Interviewer: The target is a bacterial acyltransferase, with this sequence: MWRGLFINWLASSPLLVNPVRASLMRLYGIRTTTNGIRPGCYFAGRDVVIGADTFVNYRCFFDGSAPIRIGKKCGIGMEVLFCTSTHIMGSATERAGHVNPQPITVGDGCWIGARSVILPGVTIGDGCVIGAGAVVNKDCAPNGMYAGVPARRVKELPVED

The starting minibinder is: MSLQEMFEKFLSDKKLQKMFQKALESMDNGDDGDFYAFLEFAREQGLPDLAEFFYKAFEAPKR

Folding the sequences together gives this model.
């Protein structure tokens, strides 16, 4: 418990260059070869994989209740929330029932827009673009642009360059 | 020595890293003793400003 608070506080310092921040996160247990983690990100658990050459912008939140996997060469916008916590919907007297955490997977080459919310259990396929402020409540098939609340596929993206 | 130079020295020193990781593990058990031992060793190795940086980060969430 205190370990997570301490490490996240230490690594959030703007005095640290990105490679030092990333190295501290690796000592904490985050599995990544990227050095592109900006200040203010919070890793509530250690079961996180971030692929090579992925960039994580300011103040992203990585919930720790289930695994989070992010592929290679992704751009993660500032203040993106990866939420793995959820509950089975309960009765009218207590809607947050039994805990039911679900993992998140983001494929390779994705661009996740600022202030997006990725909900528990979502898989985002390779090459997706998620619009800023989107709430992603369903899986995203590869090579699509998804936007809105809730996010929906609004454009097909080219598969080959 | 700059803060970046101090961190580079820390990240290249296996004993400092092992003591830091041990301190992290002990914190999960509510034991801060290994963290203070890590700070003292860092000071003895000529890294007092680095130790102060870690100490301030450790104390800040308690306020």
């Amino acid at each position: 418990m205190w370990r997570g608070l301490f490490i996240n506080w230490l690594a959030s310092s703007p005095l640290l260059v990105n490679p030092v921040r990333a190295s501290l996160m690796r000592l904490y247990g985050i599995r990544t070869t990227t050095n592109g983690i900006r200040p203010g990100c919070y890793f509530a658990g250690r079961d996180v994989v971030i692929g090579a050459d992925t960039f994580v912008n300011y103040r992203c939140f990585f919930d720790g209740s289930a695994p989070i996997r992010i592929g290679k060469k992704c751009g993660i916008g500032m203040e993106v929330l990866f939420c793995t916590s959820t509950h089975i919907m309960g009765s009218a007297t207590e809607r947050a029932g039994h805990v039911n955490p679900q993992p998140i997977t983001v494929g390779d080459g994705c661009w996740i827009g600022a202030r997006s919310v990725i909900l528990p259990g979502v898989t985002i396929g390779d090459g997706c673009v998620i619009g800023a402020g989107a709430v992603v409540n369903k899986d995203c098939a590869p090579n699509g642009m998804y936007a809105g609340v809730p996010a929906r596929r609004v454009k097909e993206l080219p598969v080959e360059d | 020595m700059s803060l970046q130079e101090m961190f580079e020295k820390f990240l290249s020193d296996k004993k400092l890293q092992k003591m830091f990781q041990k301190a992290l593990e002990s914190m999960d058990n509510g034991d801060d003793g290994d963290f203070y031992a890590f700070l003292e060793f860092a000071r003895e190795q000529g890294l007092p400003d680095l130790a102060e940086f870690f100490y301030k980060a450790f104390e800040a969430p308690k306020r």

Designer: Every structure and binding outcome here is computed, not measured.

Interviewer: The first trial makes the binder swaps M27I, F54I and K62M. What happens?

Designer: They give a large predicted gain and become the reference, the design that later swaps build on and are compared with. In helix 2, Ile27 keeps methionine's contacts with target Trp2 and Phe6 but drops Arg3. In helix 4, Ile54 reaches target Phe6 as well as Leu10, while Met62, like the lysine, lies against target Trp2. These greasy side chains may fit the aromatic patch better, though no single swap can be credited.

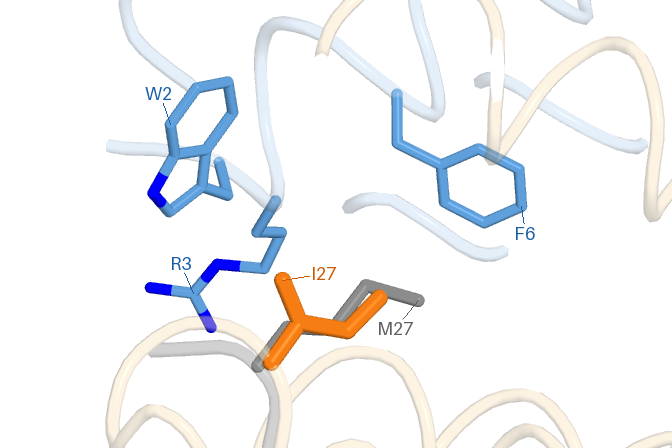
M27I is shown with the old side chain gray, the new one orange, and target Trp2, Arg3 and Phe6 blue. Here and below, any dashes link polar atoms that lie close in one sampled model; the text counts only contacts that most of the models share.

Interviewer: What about L24Q with F35V?

Designer: That pair is computed to be highly unfavorable, leaving no reliable binding arrangement. In the reference, Leu24 meets target Arg3, Phe6 and Ile7, and Phe35, in helix 3, also touches that Phe6. A polar glutamine and a smaller valine probably cover the ring poorly.

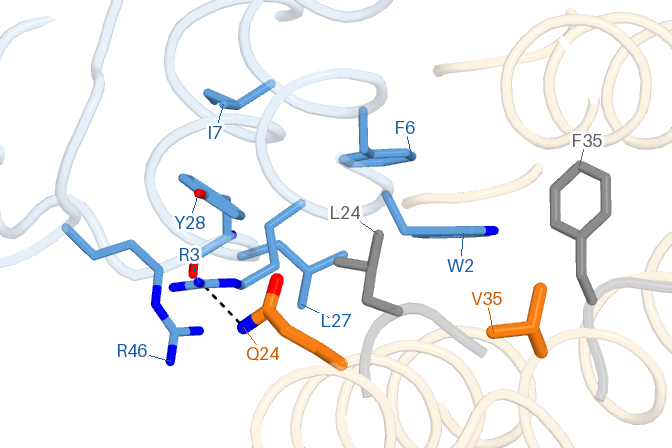
L24Q and F35V appear with target Arg3, Phe6 and Ile7.

Interviewer: And E25K with D28E?

Designer: They are predicted to be neutral, so the reference stays. In helix 2, Glu25 loses its salt bridges to target Arg3 and Arg46, and position 28 trades its hold on target Met1 and Arg3 for a bridge to Arg46. Binder Asp32 now pairs with target Arg3, so the rearranged charges may compensate.

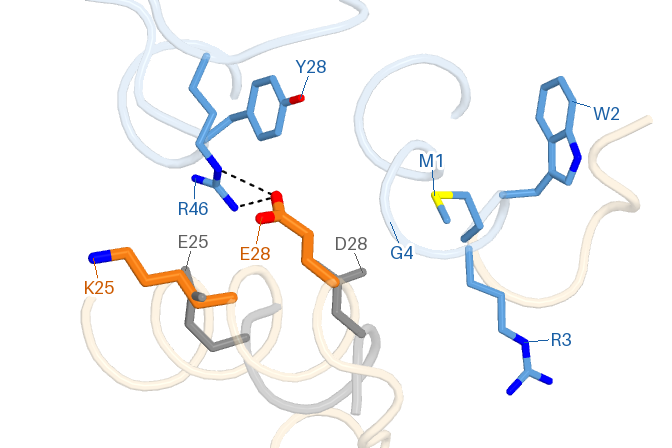
D28E and E25K are drawn with target Met1, Arg3 and Arg46.

Interviewer: How do Q4F, F7V and Q21L fare?

Designer: They bring a large predicted loss, and the binder cannot be placed with confidence. In the reference's helix 1, Gln4 touches target Val17, and Phe7 rests on target Leu16, Val20 and Leu24. Gln21, in helix 2, meets target Leu27. Valine may be too small to replace the ring.

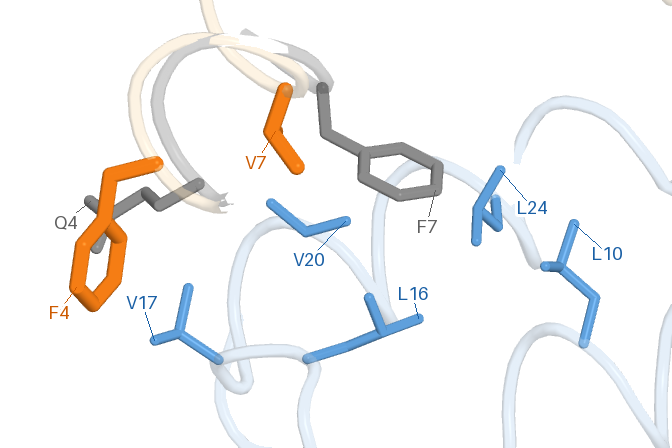
F7V and Q4F are overlaid on the reference pose beside target Leu16, Val17 and Val20.

Interviewer: Suppose Q4F comes with L24Y and E25A?

Designer: The set is predicted to diminish binding sharply, with no dependable pose. Tyrosine may crowd Leu24's place against target Phe6 and Ile7, and alanine cannot form Glu25's salt bridges.

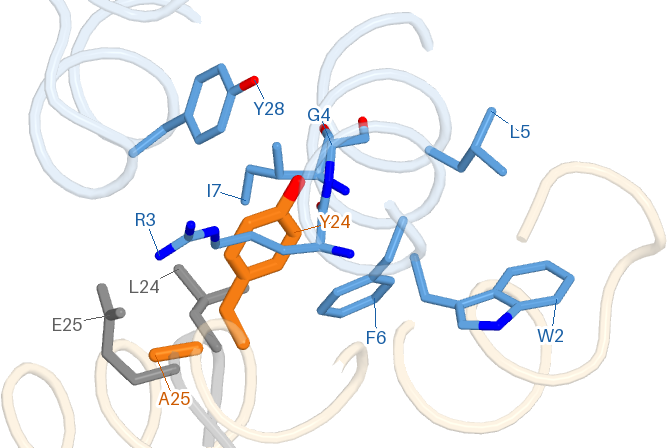
L24Y and E25A are overlaid on the reference pose near target Arg3, Phe6 and Ile7.

Interviewer: What do F7K, I54Y and A57F do?

Designer: They are predicted to be strongly deleterious, and the new contacts are uncertain. Lysine brings a charge to Phe7's hydrophobic site. Binder Ile54 and Ala57 both sit against target Phe6 and Leu10, where larger rings might not fit together.

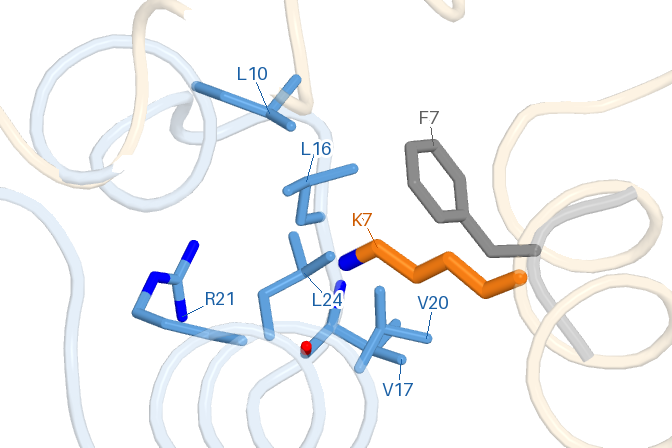
F7K is overlaid on the reference pose beside target Leu16, Val20 and Leu24.

Interviewer: And F7S, L11N and D28E?

Designer: The predicted loss is large, with no settled placement. Binder Leu11 normally touches target Val20 and Ser23, a helical turn from binder Phe7. Making both polar plausibly strips helix 1 of much of its hydrophobic grip.

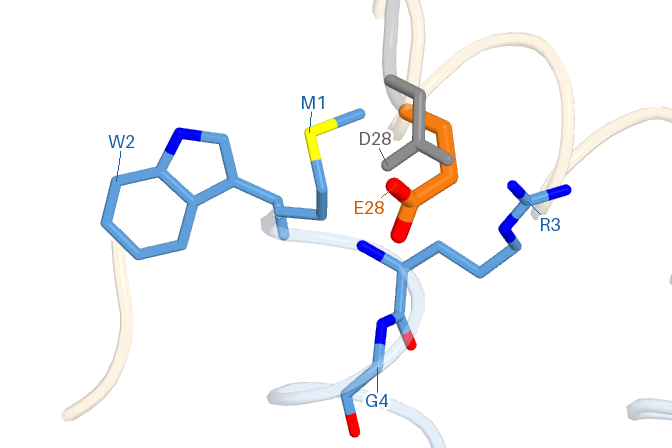
D28E is overlaid on the reference pose near target Met1, Trp2 and Arg3.

Interviewer: What comes of Q17T, I27V and A60L?

Designer: They are computed to be very unfavorable. In the reference, Gln17 touches target Leu27, Ile27 meets target Trp2 and Phe6, and Ala60 lies against target Trp9. Shortening the first two could open gaps, and leucine could crowd the tryptophan, but no trustworthy pose confirms either idea.

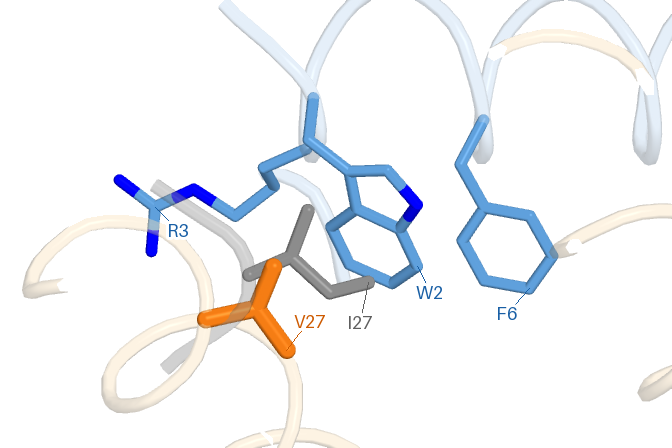
I27V appears with target Trp2, Arg3 and Phe6.

Interviewer: How about Q4V, F7M and D28S?

Designer: These are predicted to diminish binding greatly, leaving the complex ill defined. Methionine is hydrophobic but lacks Phe7's flat ring. Serine cannot keep Asp28's salt bridge to target Arg3, and valine removes the amide beside target Val17. Any of these could matter.

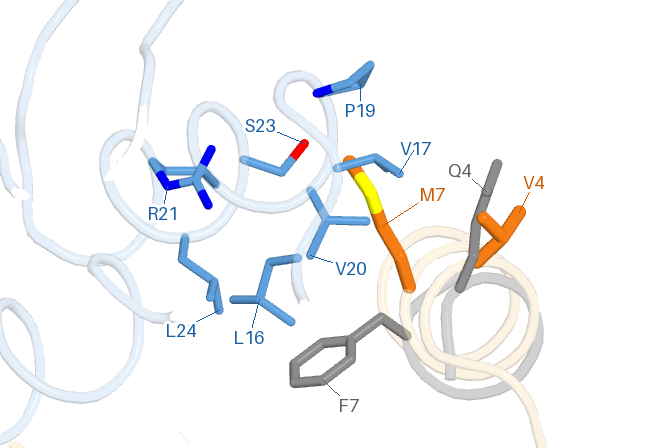
F7M and Q4V are overlaid on the reference pose beside target Leu16, Val17 and Val20.

Interviewer: And F7N with D28K?

Designer: A large predicted loss follows, without a credible pose. Asparagine is a small, polar substitute for a ring lying on leucines and valine, and lysine may repel target Arg3, which Asp28 attracts.

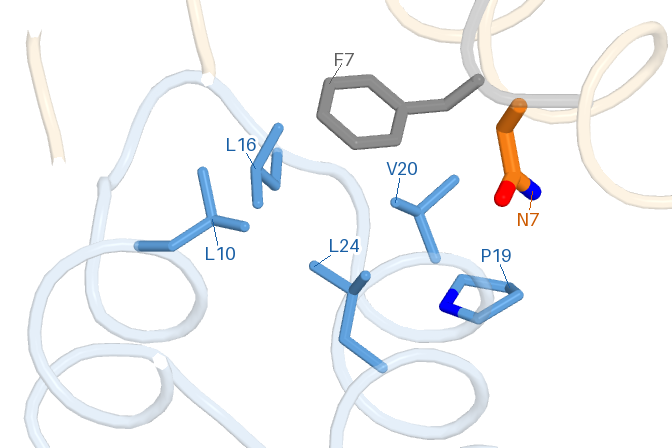
F7N is overlaid on the reference pose near target Leu16, Val20 and Leu24.

Interviewer: What happens with F20Y and Q21D?

Designer: They are predicted to be highly deleterious, and the binder's position is unresolved. Phe20, in helix 2, nestles against target Phe6, Ile7 and Leu27, and binder Gln21 shares that leucine. Burying a hydroxyl or a charge there is probably costly.

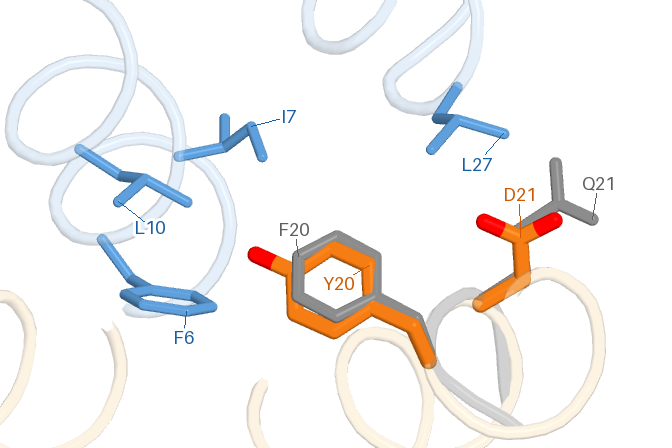
F20Y and Q21D are overlaid on the reference pose beside target Phe6, Ile7 and Leu27.

Interviewer: What about the trial with L24W, A57F and P61V?

Designer: It is computed to be strongly unfavorable, with no clear binding mode. Binder Leu24 and Ala57 both touch target Phe6, so bulky rings may overfill that space. Pro61 meets target Trp2, Leu5 and Trp9, but the effect of replacing it cannot be separated here.

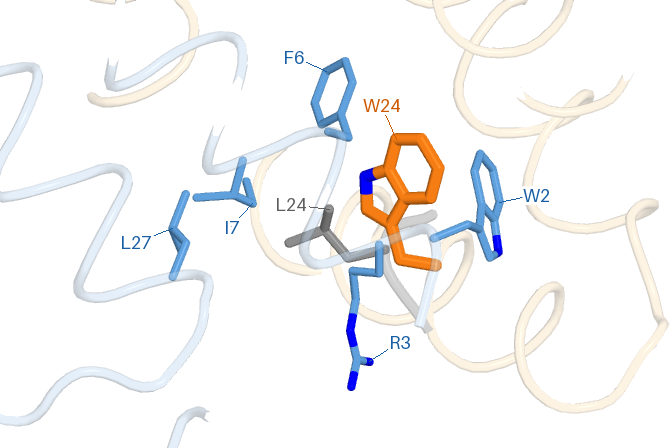
L24W is drawn with target Arg3, Phe6 and Ile7.

Interviewer: And Q4N with E8F?

Designer: This pair is predicted to boost binding greatly, and it becomes the reference. Where Gln4 only touches target Val17, the shorter Asn4 hydrogen-bonds to the backbone of target Leu15 and Val17 and lies against Leu16 and Val17. Glu8 has no lasting contact, whereas Phe8 covers target Val17, Pro19 and Val20. An amide suits exposed loop backbone and a ring suits nonpolar surface, so both may contribute.

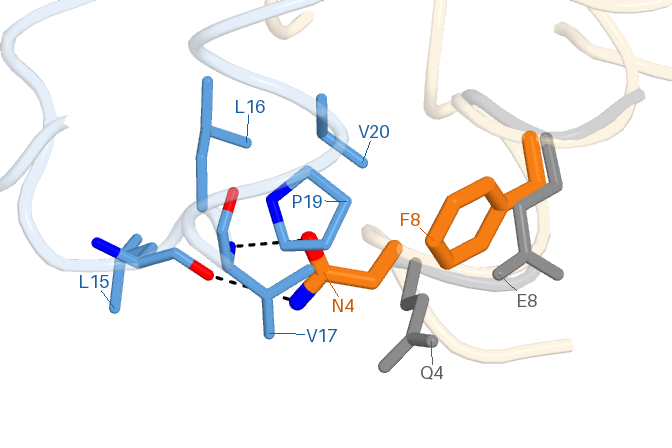
Q4N and E8F appear with target Leu15, Val17, Pro19 and Val20.

Interviewer: How do D28E and P61V fare together?

Designer: They give a predicted gain and are carried into the reference. Glu28 gives up aspartate's salt bridge to target Arg3 but hydrogen-bonds to the backbone of Met1 as well as Trp2 and Arg3. Binder Glu25 regains its bridges to target Arg3 and Arg46. Val61 keeps proline's contacts with target Leu5 and Trp9 and adds Phe6. Both swaps also occur in earlier losing sets, which suggests their companions drive those losses.

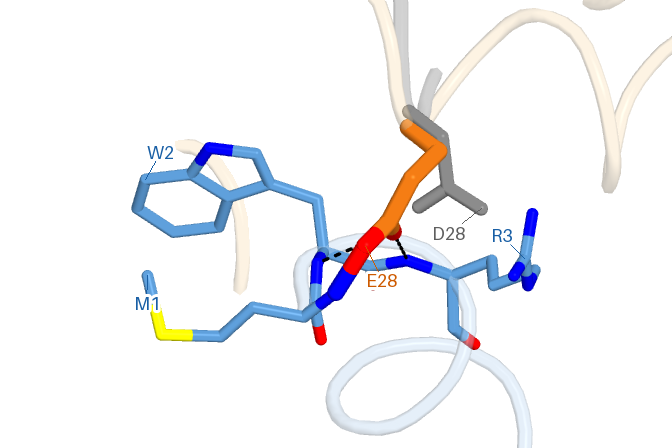
D28E is shown with target Met1, Trp2 and Arg3.

Interviewer: What do F7K, E25D and E28K do?

Designer: They are predicted to be severely deleterious, and no convincing pose emerges. One lysine replaces Phe7's hydrophobic ring, and the other removes the carboxylate that accepts the target's backbone hydrogen bonds. The shorter Asp25 may also reach the target's arginines less easily.

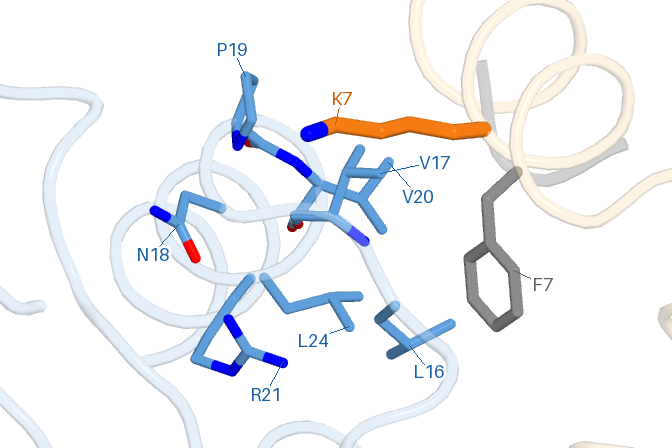
F7K is overlaid on the reference pose near target Leu16, Val20 and Leu24.

Interviewer: And L3I, N4I and I27L?

Designer: The result is a large predicted loss, with uncertain geometry. Isoleucine's side chain cannot make Asn4's hydrogen bonds. Altered branching may also disturb Leu3 against target Leu15 and Leu16, or Ile27 against target Trp2 and Phe6.

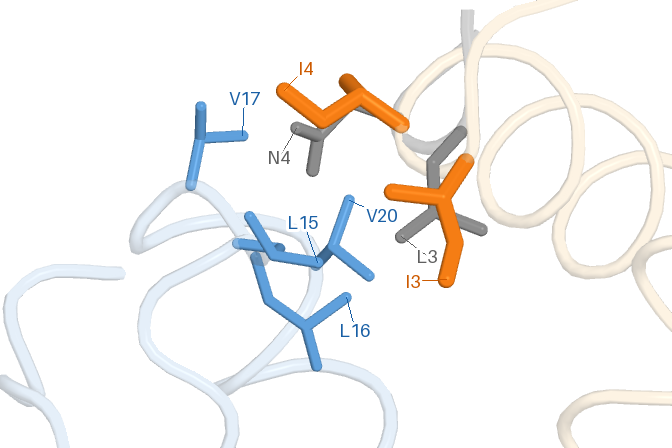
N4I and L3I are drawn with target Leu15, Leu16 and Val17.

Interviewer: Which design comes out best overall?

Designer: The one carrying Q4N, E8F, M27I, D28E, F54I, P61V and K62M. It has a confidently modelled interface and a large predicted gain over the start. Its sequence is: MSLNEMFFKFLSDKKLQKMFQKALESIENGDDGDFYAFLEFAREQGLPDLAEFIYKAFEAVMR

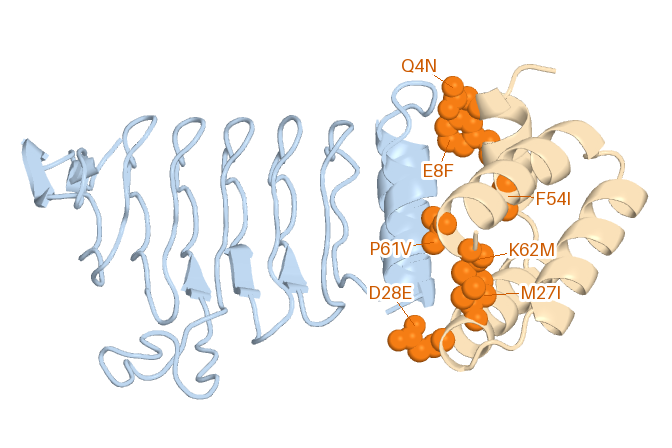
The whole final complex shows the target in pale blue and the binder in pale orange, with side chains changed from the start as orange spheres.

Interviewer: So what does this target want from a binder?

Designer: The predictions favor broad, closely fitted hydrophobic coverage. Binder Leu3, Phe7, Phe8 and Leu11 cover the target's stretch from Leu15 to Leu24. Target Phe6 is surrounded by the binder's aromatic Phe20, Phe35 and Phe58 and aliphatic Leu24, Ile27, Ile54, Ala57 and Val61, while Met62 meets target Trp2. At the edges, they favor hydrogen bonds to target backbone from Asn4 and Glu28, and acidic partners for target Arg3 and Arg46.

They disfavor sets that replace Phe7, add polarity at binder positions 11, 20 or 24, enlarge 24, 57 or 60, or put lysine at 28. Because every trial combines swaps, each of these positional preferences remains an inference.